Substitutions in a nanobody designed against a Photorhabdus tape measure protein

The target was the tape measure protein of a contractile injection system from Photorhabdus temperata, possibly a single domain of it.

Target sequence: MPKQTPLYQINNAGILVLWPMIPALFNQFGLLDDKIFIHHQAQLSAINFLNYLIWGNEEIQTEQNILNNVLCGLTADEIIQLTPLEPEKELIIDQWLNTIISQLPGWKKLTRNDARQLFLQRPGELLISDQEIKITVQHQPFDVLLTNWPWPLNIAKFPWLDRHLLIDWQNI

Starting nanobody (VHH) sequence: QVQLVESGGGLVQAGGSLRLSCAASGSISSFNVAGWYRQAPGKQRELVAAIFAGGSLYYADSVKGRFTLSRDNAKNTVYLQMNSLKPEDTAVYYCNVGLSESYWGQGTQVTVSS

Backbone model:
Amino acid sequence: MPKQTPLYQINNAGILVLWPMIPALFNQFGLLDDKIFIHHQAQLSAINFLNYLIWGNEEIQTEQNILNNVLCGLTADEIIQLTPLEPEKELIIDQWLNTIISQLPGWKKLTRNDARQLFLQRPGELLISDQEIKITVQHQPFDVLLTNWPWPLNIAKFPWLDRHLLIDWQNI
Amino acid sequence: QVQLVESGGGLVQAGGSLRLSCAASGSISSFNVAGWYRQAPGKQRELVAAIFAGGSLYYADSVKGRFTLSRDNAKNTVYLQMNSLKPEDTAVYYCNVGLSESYWGQGTQVTVSS
Repeated sequence: MPKQTPLYQINNAGILVLWPMIPALFNQFGLLDDKIFIHHQAQLSAINFLNYLIWGNEEIQTEQNILNNVLCGLTADEIIQLTPLEPEKELIIDQWLNTIISQLPGWKKLTRNDARQLFLQRPGELLISDQEIKITVQHQPFDVLLTNWPWPLNIAKFPWLDRHLLIDWQNI
Repeated sequence: QVQLVESGGGLVQAGGSLRLSCAASGSISSFNVAGWYRQAPGKQRELVAAIFAGGSLYYADSVKGRFTLSRDNAKNTVYLQMNSLKPEDTAVYYCNVGLSESYWGQGTQVTVSS
């Protein structure tokens, strides 16, 4: 085999429950033009915004960026230094998440902290190959809250990525 | 290691009330997630009510207004107050707690006669 297929342990596999809404967040911050990141700095900003979306103001280390790097079109191993967001940007992301929580059938009564802790911070595994990106998401008994979810959870598609993400929620 | 003991089940007439308790034995510093599930014969287990660390409360539509979930952190105990019981509430009720490691109770039977 000419290329190793690395397997990564990740702590935010659950962000993919929101996958169709993520482009709208990036558009709200002007990071995309015609569905493609406008430049490399926009990708770095997107990674920083996803980190805040998932963890809030909790102190999170760079090893938490592996999936976010890939979602934003960078290599999994790239070292990204995150910086604190301005309070205005934090507010926009918090309100965006509040709006989403209020609209989802199983999430209407969740606080932002619970949505983050129960779902966005869900552990999993990331496997990257030339042909596919595969995410395995750790199962929890309260995943019944994802019943009748308004979009597929076994696949994610982003216009700026050349491969679909295949997602296994490990209904075990 | 945590062990959960459910109690408070039994036979009750429709319209009656029961209070289920789920007491943790062993060491739990705090409940991150605590919930009650039920399984009727031939049906899948369903989430009835849950309380999360951030204070969020969930109730299934079929029990809203009739069931109340509460917890007593000093006693490591979660309660489900079930009022206005209906025959369709008949099931084995299970307590589940934890997030990183999840623990299940043995189940307690609730039977509501018409």

The target site comprised a helical stretch bearing Asp114, Gln117, Leu118 and Gln121, the adjoining loop from Lys109 to Thr111, and a largely hydrophobic patch of Pro141, Phe142, Val144 and Leu145 next to Gln140. Both chains are numbered sequentially, without an antibody numbering scheme. All structures and changes in binding described here were computed, and none was measured. Each mutant was made from, and compared with, the best design up to that point, termed the parent.

The nanobody substitution N32Y, in CDR1, was predicted to weaken binding greatly. Asn32 had only grazed the target's Gln117, and the tyrosine mutant could not be placed reliably on the target. The ring may have been too bulky for this version of the interface.

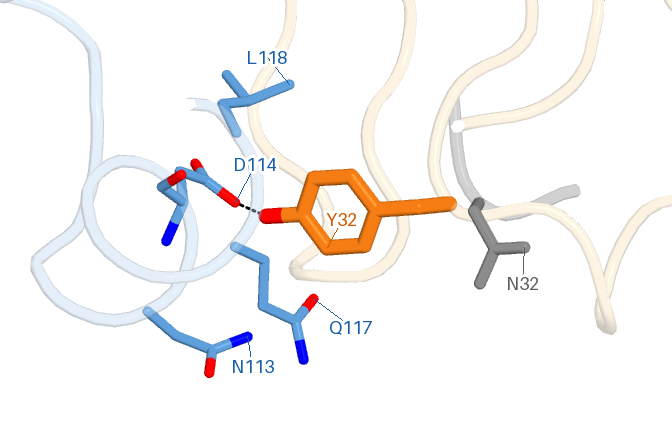
N32Y near target residues Asp114, Gln117 and Leu118, with the old side chain in gray, the new one in orange and the target's residues in blue. Only one of the repeated predictions is pictured each time, with dashes for its possible hydrogen bonds; only those that persist from model to model count as bonds in the text.

With G54D and G55R together in CDR2, computed binding went down sharply. The backbone of Gly54 had hydrogen-bonded to the target's Asp114, which Gly55 lightly touched, and the mutant had no dependable binding mode. Repulsion between the aspartates or loss of glycine's flexibility could have been responsible, but the two substitutions were not separated.

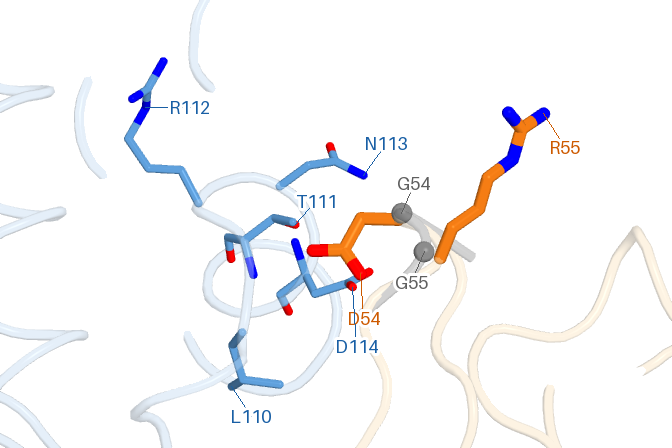
G54D and G55R laid onto the parent's pose, beside target residues Leu110 to Asp114.

S100R, in CDR3, was predicted to strengthen binding and gave the next parent. Ser100 had made no stable contact, and the arginine only brushed the target's Gln138, while the nanobody's Phe52 gained packing against target Phe142. The slight direct contact did little to explain the gain.

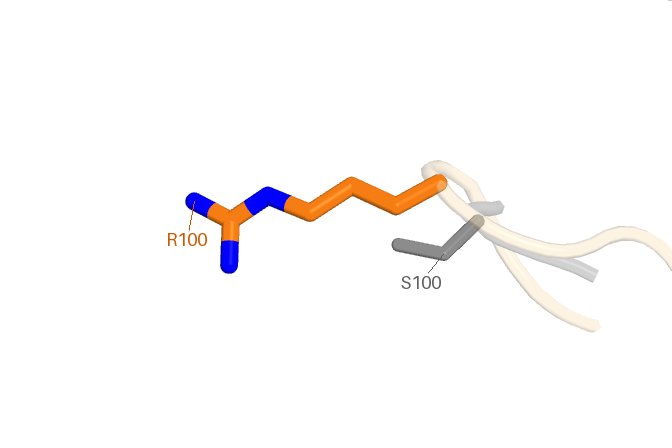
S100R, with no target residue close enough to be drawn.

G54S was predicted to be neutral and was not retained. A serine side-chain hydrogen bond to the target's Asp114 replaced the glycine's backbone bond. However, nanobody Phe52 lost target Phe142, and nanobody Ser56 lost its packing on Leu110 and its bond to the Thr111 backbone. These losses may have offset any benefit from the hydroxyl.

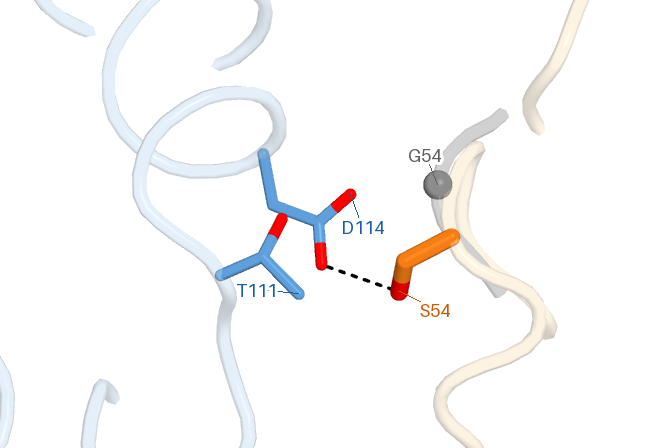
G54S with target residues Thr111 and Asp114.

N96L, at the base of CDR3, was computed to be highly unfavorable. Leucine rested against the target's Pro141, as asparagine had, and the nanobody's Arg100 and Ser102 gained hydrogen bonds to Gln121 and Gln140, respectively. Phe52 and Ser56 lost the same contacts as in the preceding mutant, so the contacts alone did not account for so large a drop.

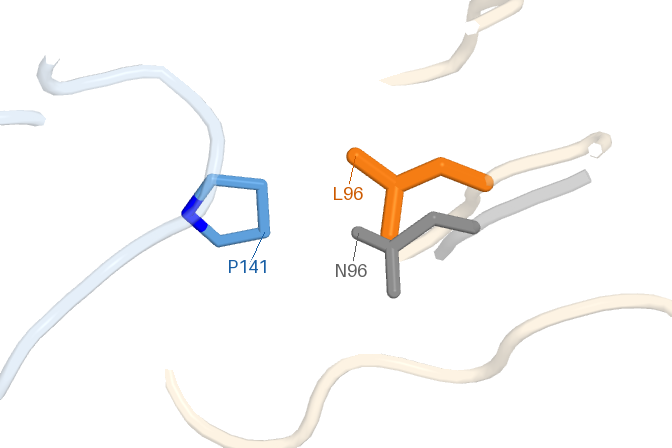
N96L with target residue Pro141.

N96V was also predicted to be deleterious, though less so. Valine lay against the target's Phe142 instead of Pro141, and the nanobody's Leu47 and Ala50 also met Phe142. In CDR2, Ser56 gained packing on target Lys109 but lost its hydrogen bonds to Thr111 and Asp114. Both hydrophobic replacements thus rearranged distant contacts, suggesting that the polar Asn96 helped set how the nanobody sat. It was kept.

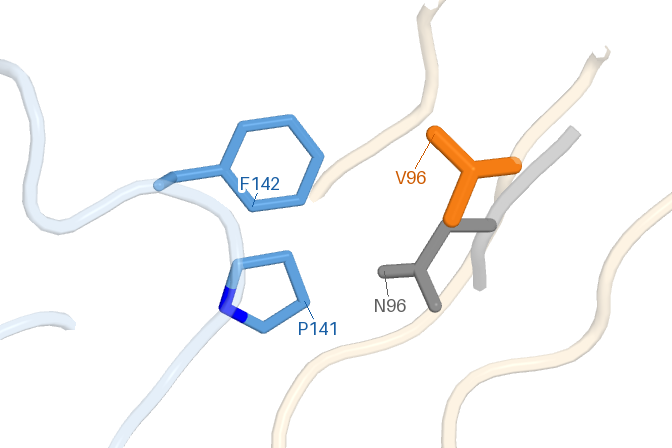
N96V with target residues Pro141 and Phe142.

Computed binding fell steeply with L99D in CDR3. Leu99 had lain against the target's Gln117, Leu118 and Phe142, with a backbone hydrogen bond to Gln140, whereas the mutant yielded no reliable complex. Burying a carboxylate against this mostly nonpolar surface was probably costly.

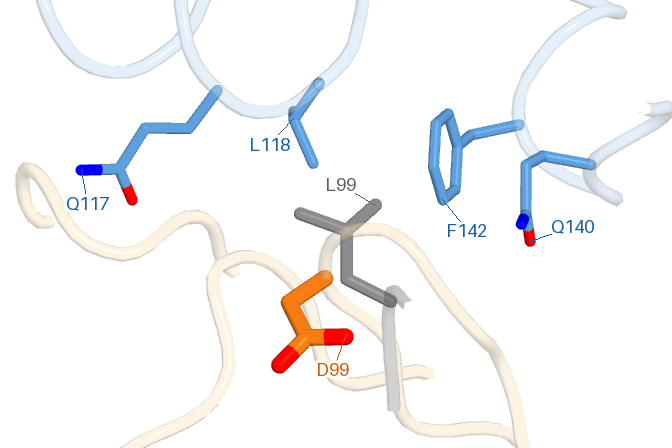
L99D with target residues Gln117, Leu118, Gln140 and Phe142.

G54N was predicted to weaken binding severely. The parent's backbone bond to target Asp114 gave way to an uncertain placement of the whole nanobody. Since asparagine is uncharged, this pointed to limited room at position 54, rather than charge alone.

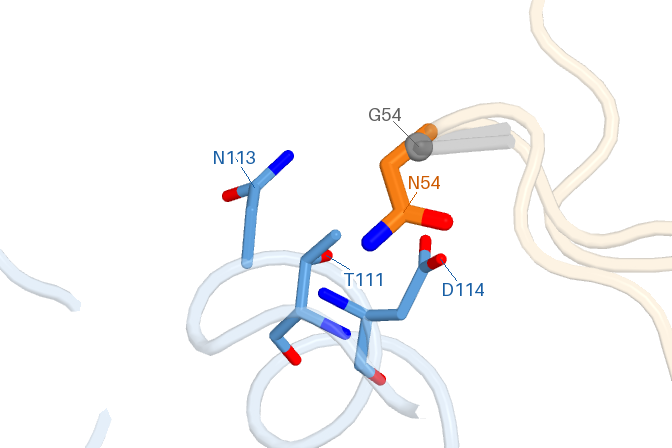
G54N laid onto the parent's pose, with target residues Thr111, Asn113 and Asp114.

The pair N32H and Y58L was computed to be strongly unfavorable. In the parent, Asn32 had no persistent contact and Tyr58, in CDR2, leaned on the target's Leu145; the mutant's position was poorly defined. Either the added CDR1 ring or the lost aromatic surface could have been the cause.

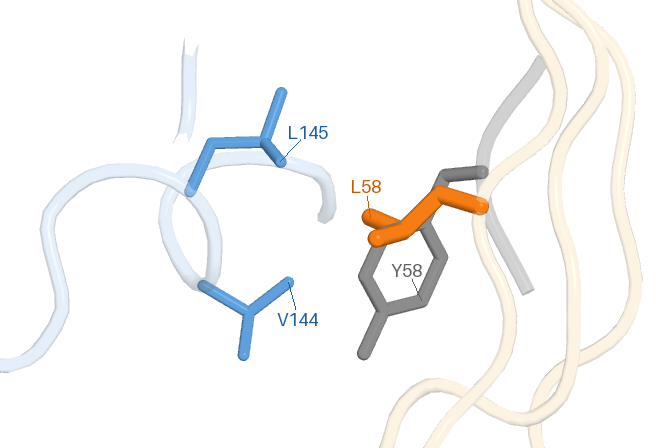
Y58L with target residues Val144 and Leu145.

For V33A, in CDR1, computed binding dropped markedly. Val33 had packed against the target's Phe142, and the alanine mutant did not dock convincingly. The shorter side chain probably left a gap beside that ring.

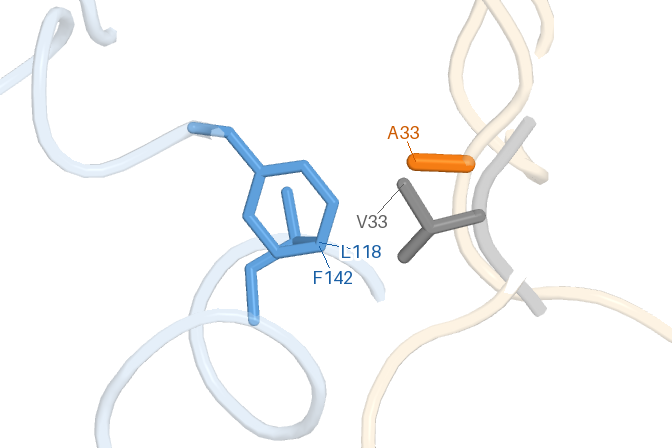
V33A with target residues Leu118 and Phe142.

G98Y, in CDR3, was predicted to be beneficial and joined S100R in the parent. Gly98 had lacked a lasting contact, whereas tyrosine reached the target's Leu118, Gln140 and Phe142, apparently filling unused space with an aromatic ring. On the nanobody, Asn32 gained a hydrogen bond to Gln117, Val33 met Leu118 and Ser56 met Lys109. Phe52 gave up Phe142, and Ser56 gave up Leu110 and the Thr111 backbone.

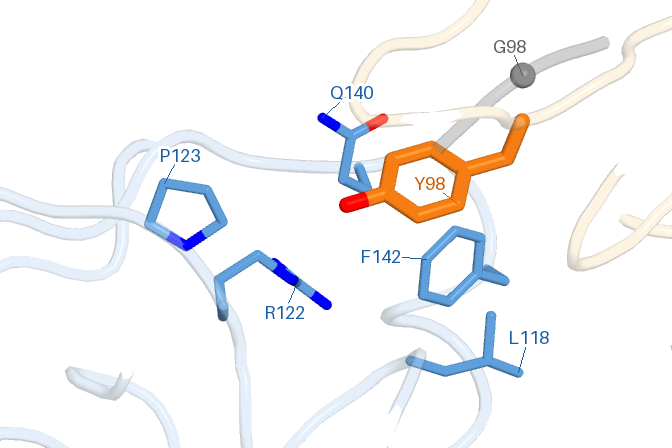
G98Y with target residues Leu118, Arg122, Pro123, Gln140 and Phe142.

G54E was predicted to be highly deleterious. The glycine had still been bonded through its backbone to the target's Asp114, and no credible pose was found with glutamate. This again fitted a cramped position, with like charges possibly adding to the penalty.

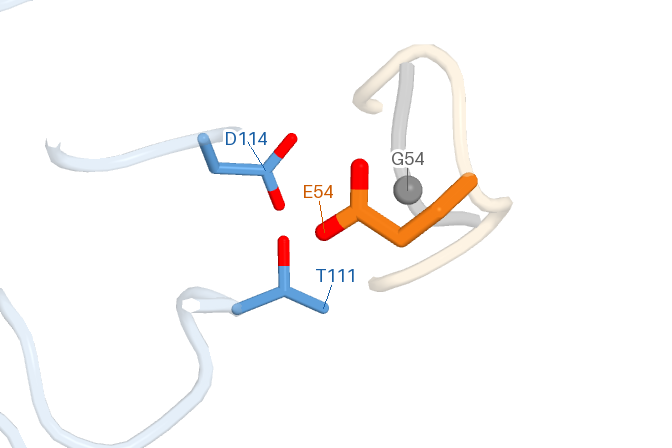
G54E laid onto the parent's pose, with target residues Thr111 and Asp114.

When G54S was made in the Tyr98 parent, computed binding went up, and the substitution was carried forward. Serine kept the backbone bond to the target's Asp114, added a side-chain bond to it and packed against Thr111. Nanobody Phe52 also gained contact with Asp114. The contacts that G54S had cost earlier were already absent, which may explain why the small hydroxyl now helped.

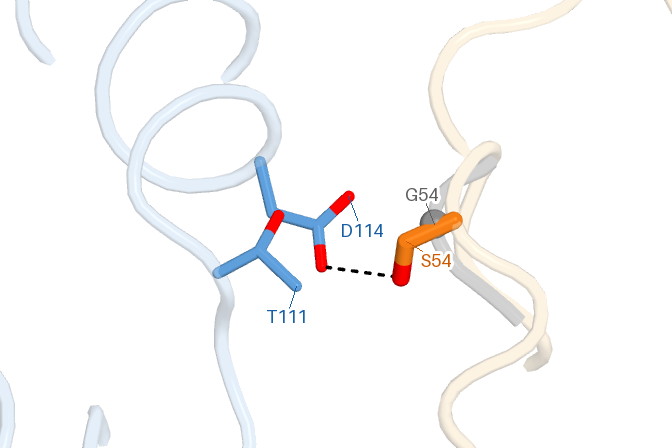
G54S in the Tyr98 parent, with target residues Thr111 and Asp114.

N32Y, made in the parent carrying Ser54, Tyr98 and Arg100, was computed to be favorable and was retained. Asn32 had both hydrogen-bonded to and packed against the target's Gln117. Tyrosine kept only the packing, and nanobody Ser102 lost touch with target Pro141. The contact changes did not explain the gain, but the contrast with the first mutant suggested that the intervening substitutions had positioned CDR1 to accept a ring.

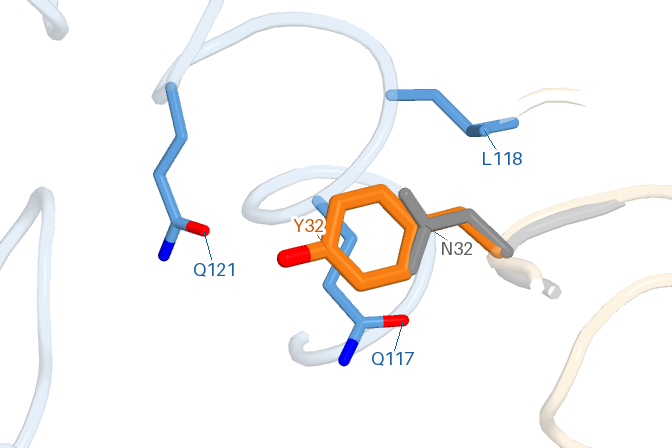
N32Y with target residues Gln117, Leu118 and Gln121.

V33I and S56N together were predicted to strengthen binding, and both were kept. Like valine, Ile33 packed against the target's Leu118 and Phe142; like serine, Asn56 hydrogen-bonded to the backbone of Lys109. Nanobody Phe52 gained packing on Lys109. The larger isoleucine may have filled the hydrophobic contact better, but neither substitution could be credited alone.

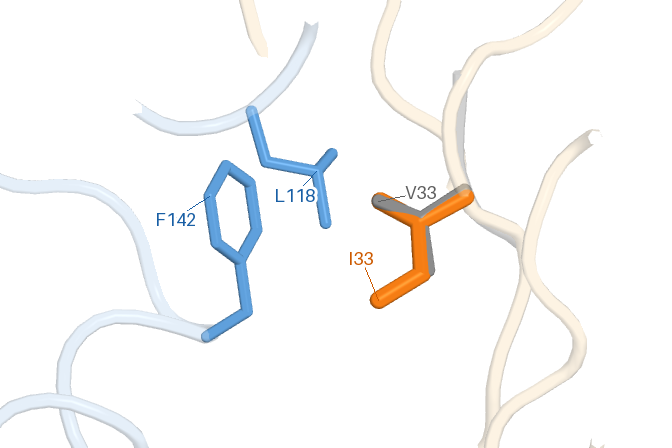
V33I with target residues Leu118 and Phe142.

This last mutant was the best design overall, carrying N32Y, V33I, G54S, S56N, G98Y and S100R. Its interface was modelled with confidence, and its predicted binding was far stronger than that of the starting nanobody.

Final sequence: QVQLVESGGGLVQAGGSLRLSCAASGSISSFYIAGWYRQAPGKQRELVAAIFASGNLYYADSVKGRFTLSRDNAKNTVYLQMNSLKPEDTAVYYCNVYLRESYWGQGTQVTVSS

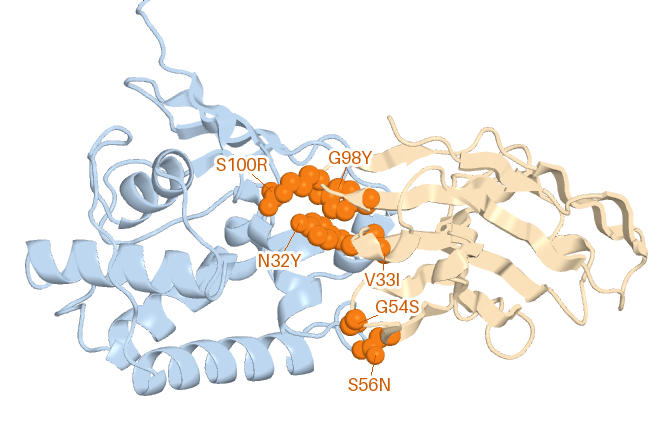
The final complex, with the target in pale blue, the nanobody in pale orange and side chains that differ from the start as orange spheres.

The predictions favored hydrophobic coverage of the target's Leu118 and Phe142, by a branched side chain at nanobody position 33 and an aromatic one at 98. Phe52 spanned target Lys109, Leu110, Asp114, Leu118 and Leu145, while the nanobody's Tyr37 and Trp104 covered Pro141, Leu47 covered Val144 and Tyr58 covered Leu145. Polar groups suited the edges: nanobody Ser54 bonded to Asp114, Ser102 to Gln140, and Asn56 and Arg100 to the backbones of Lys109 and Gln121, respectively.

The predictions disfavored side chains larger than serine at nanobody position 54, alanine at 33, leucine or valine in place of Asn96, and aspartate at 99, although Leu99 was not among the final contacts. Serine at 54 and tyrosine at 32 were favored only once other substitutions were in place, so their value depended on the rest of the interface.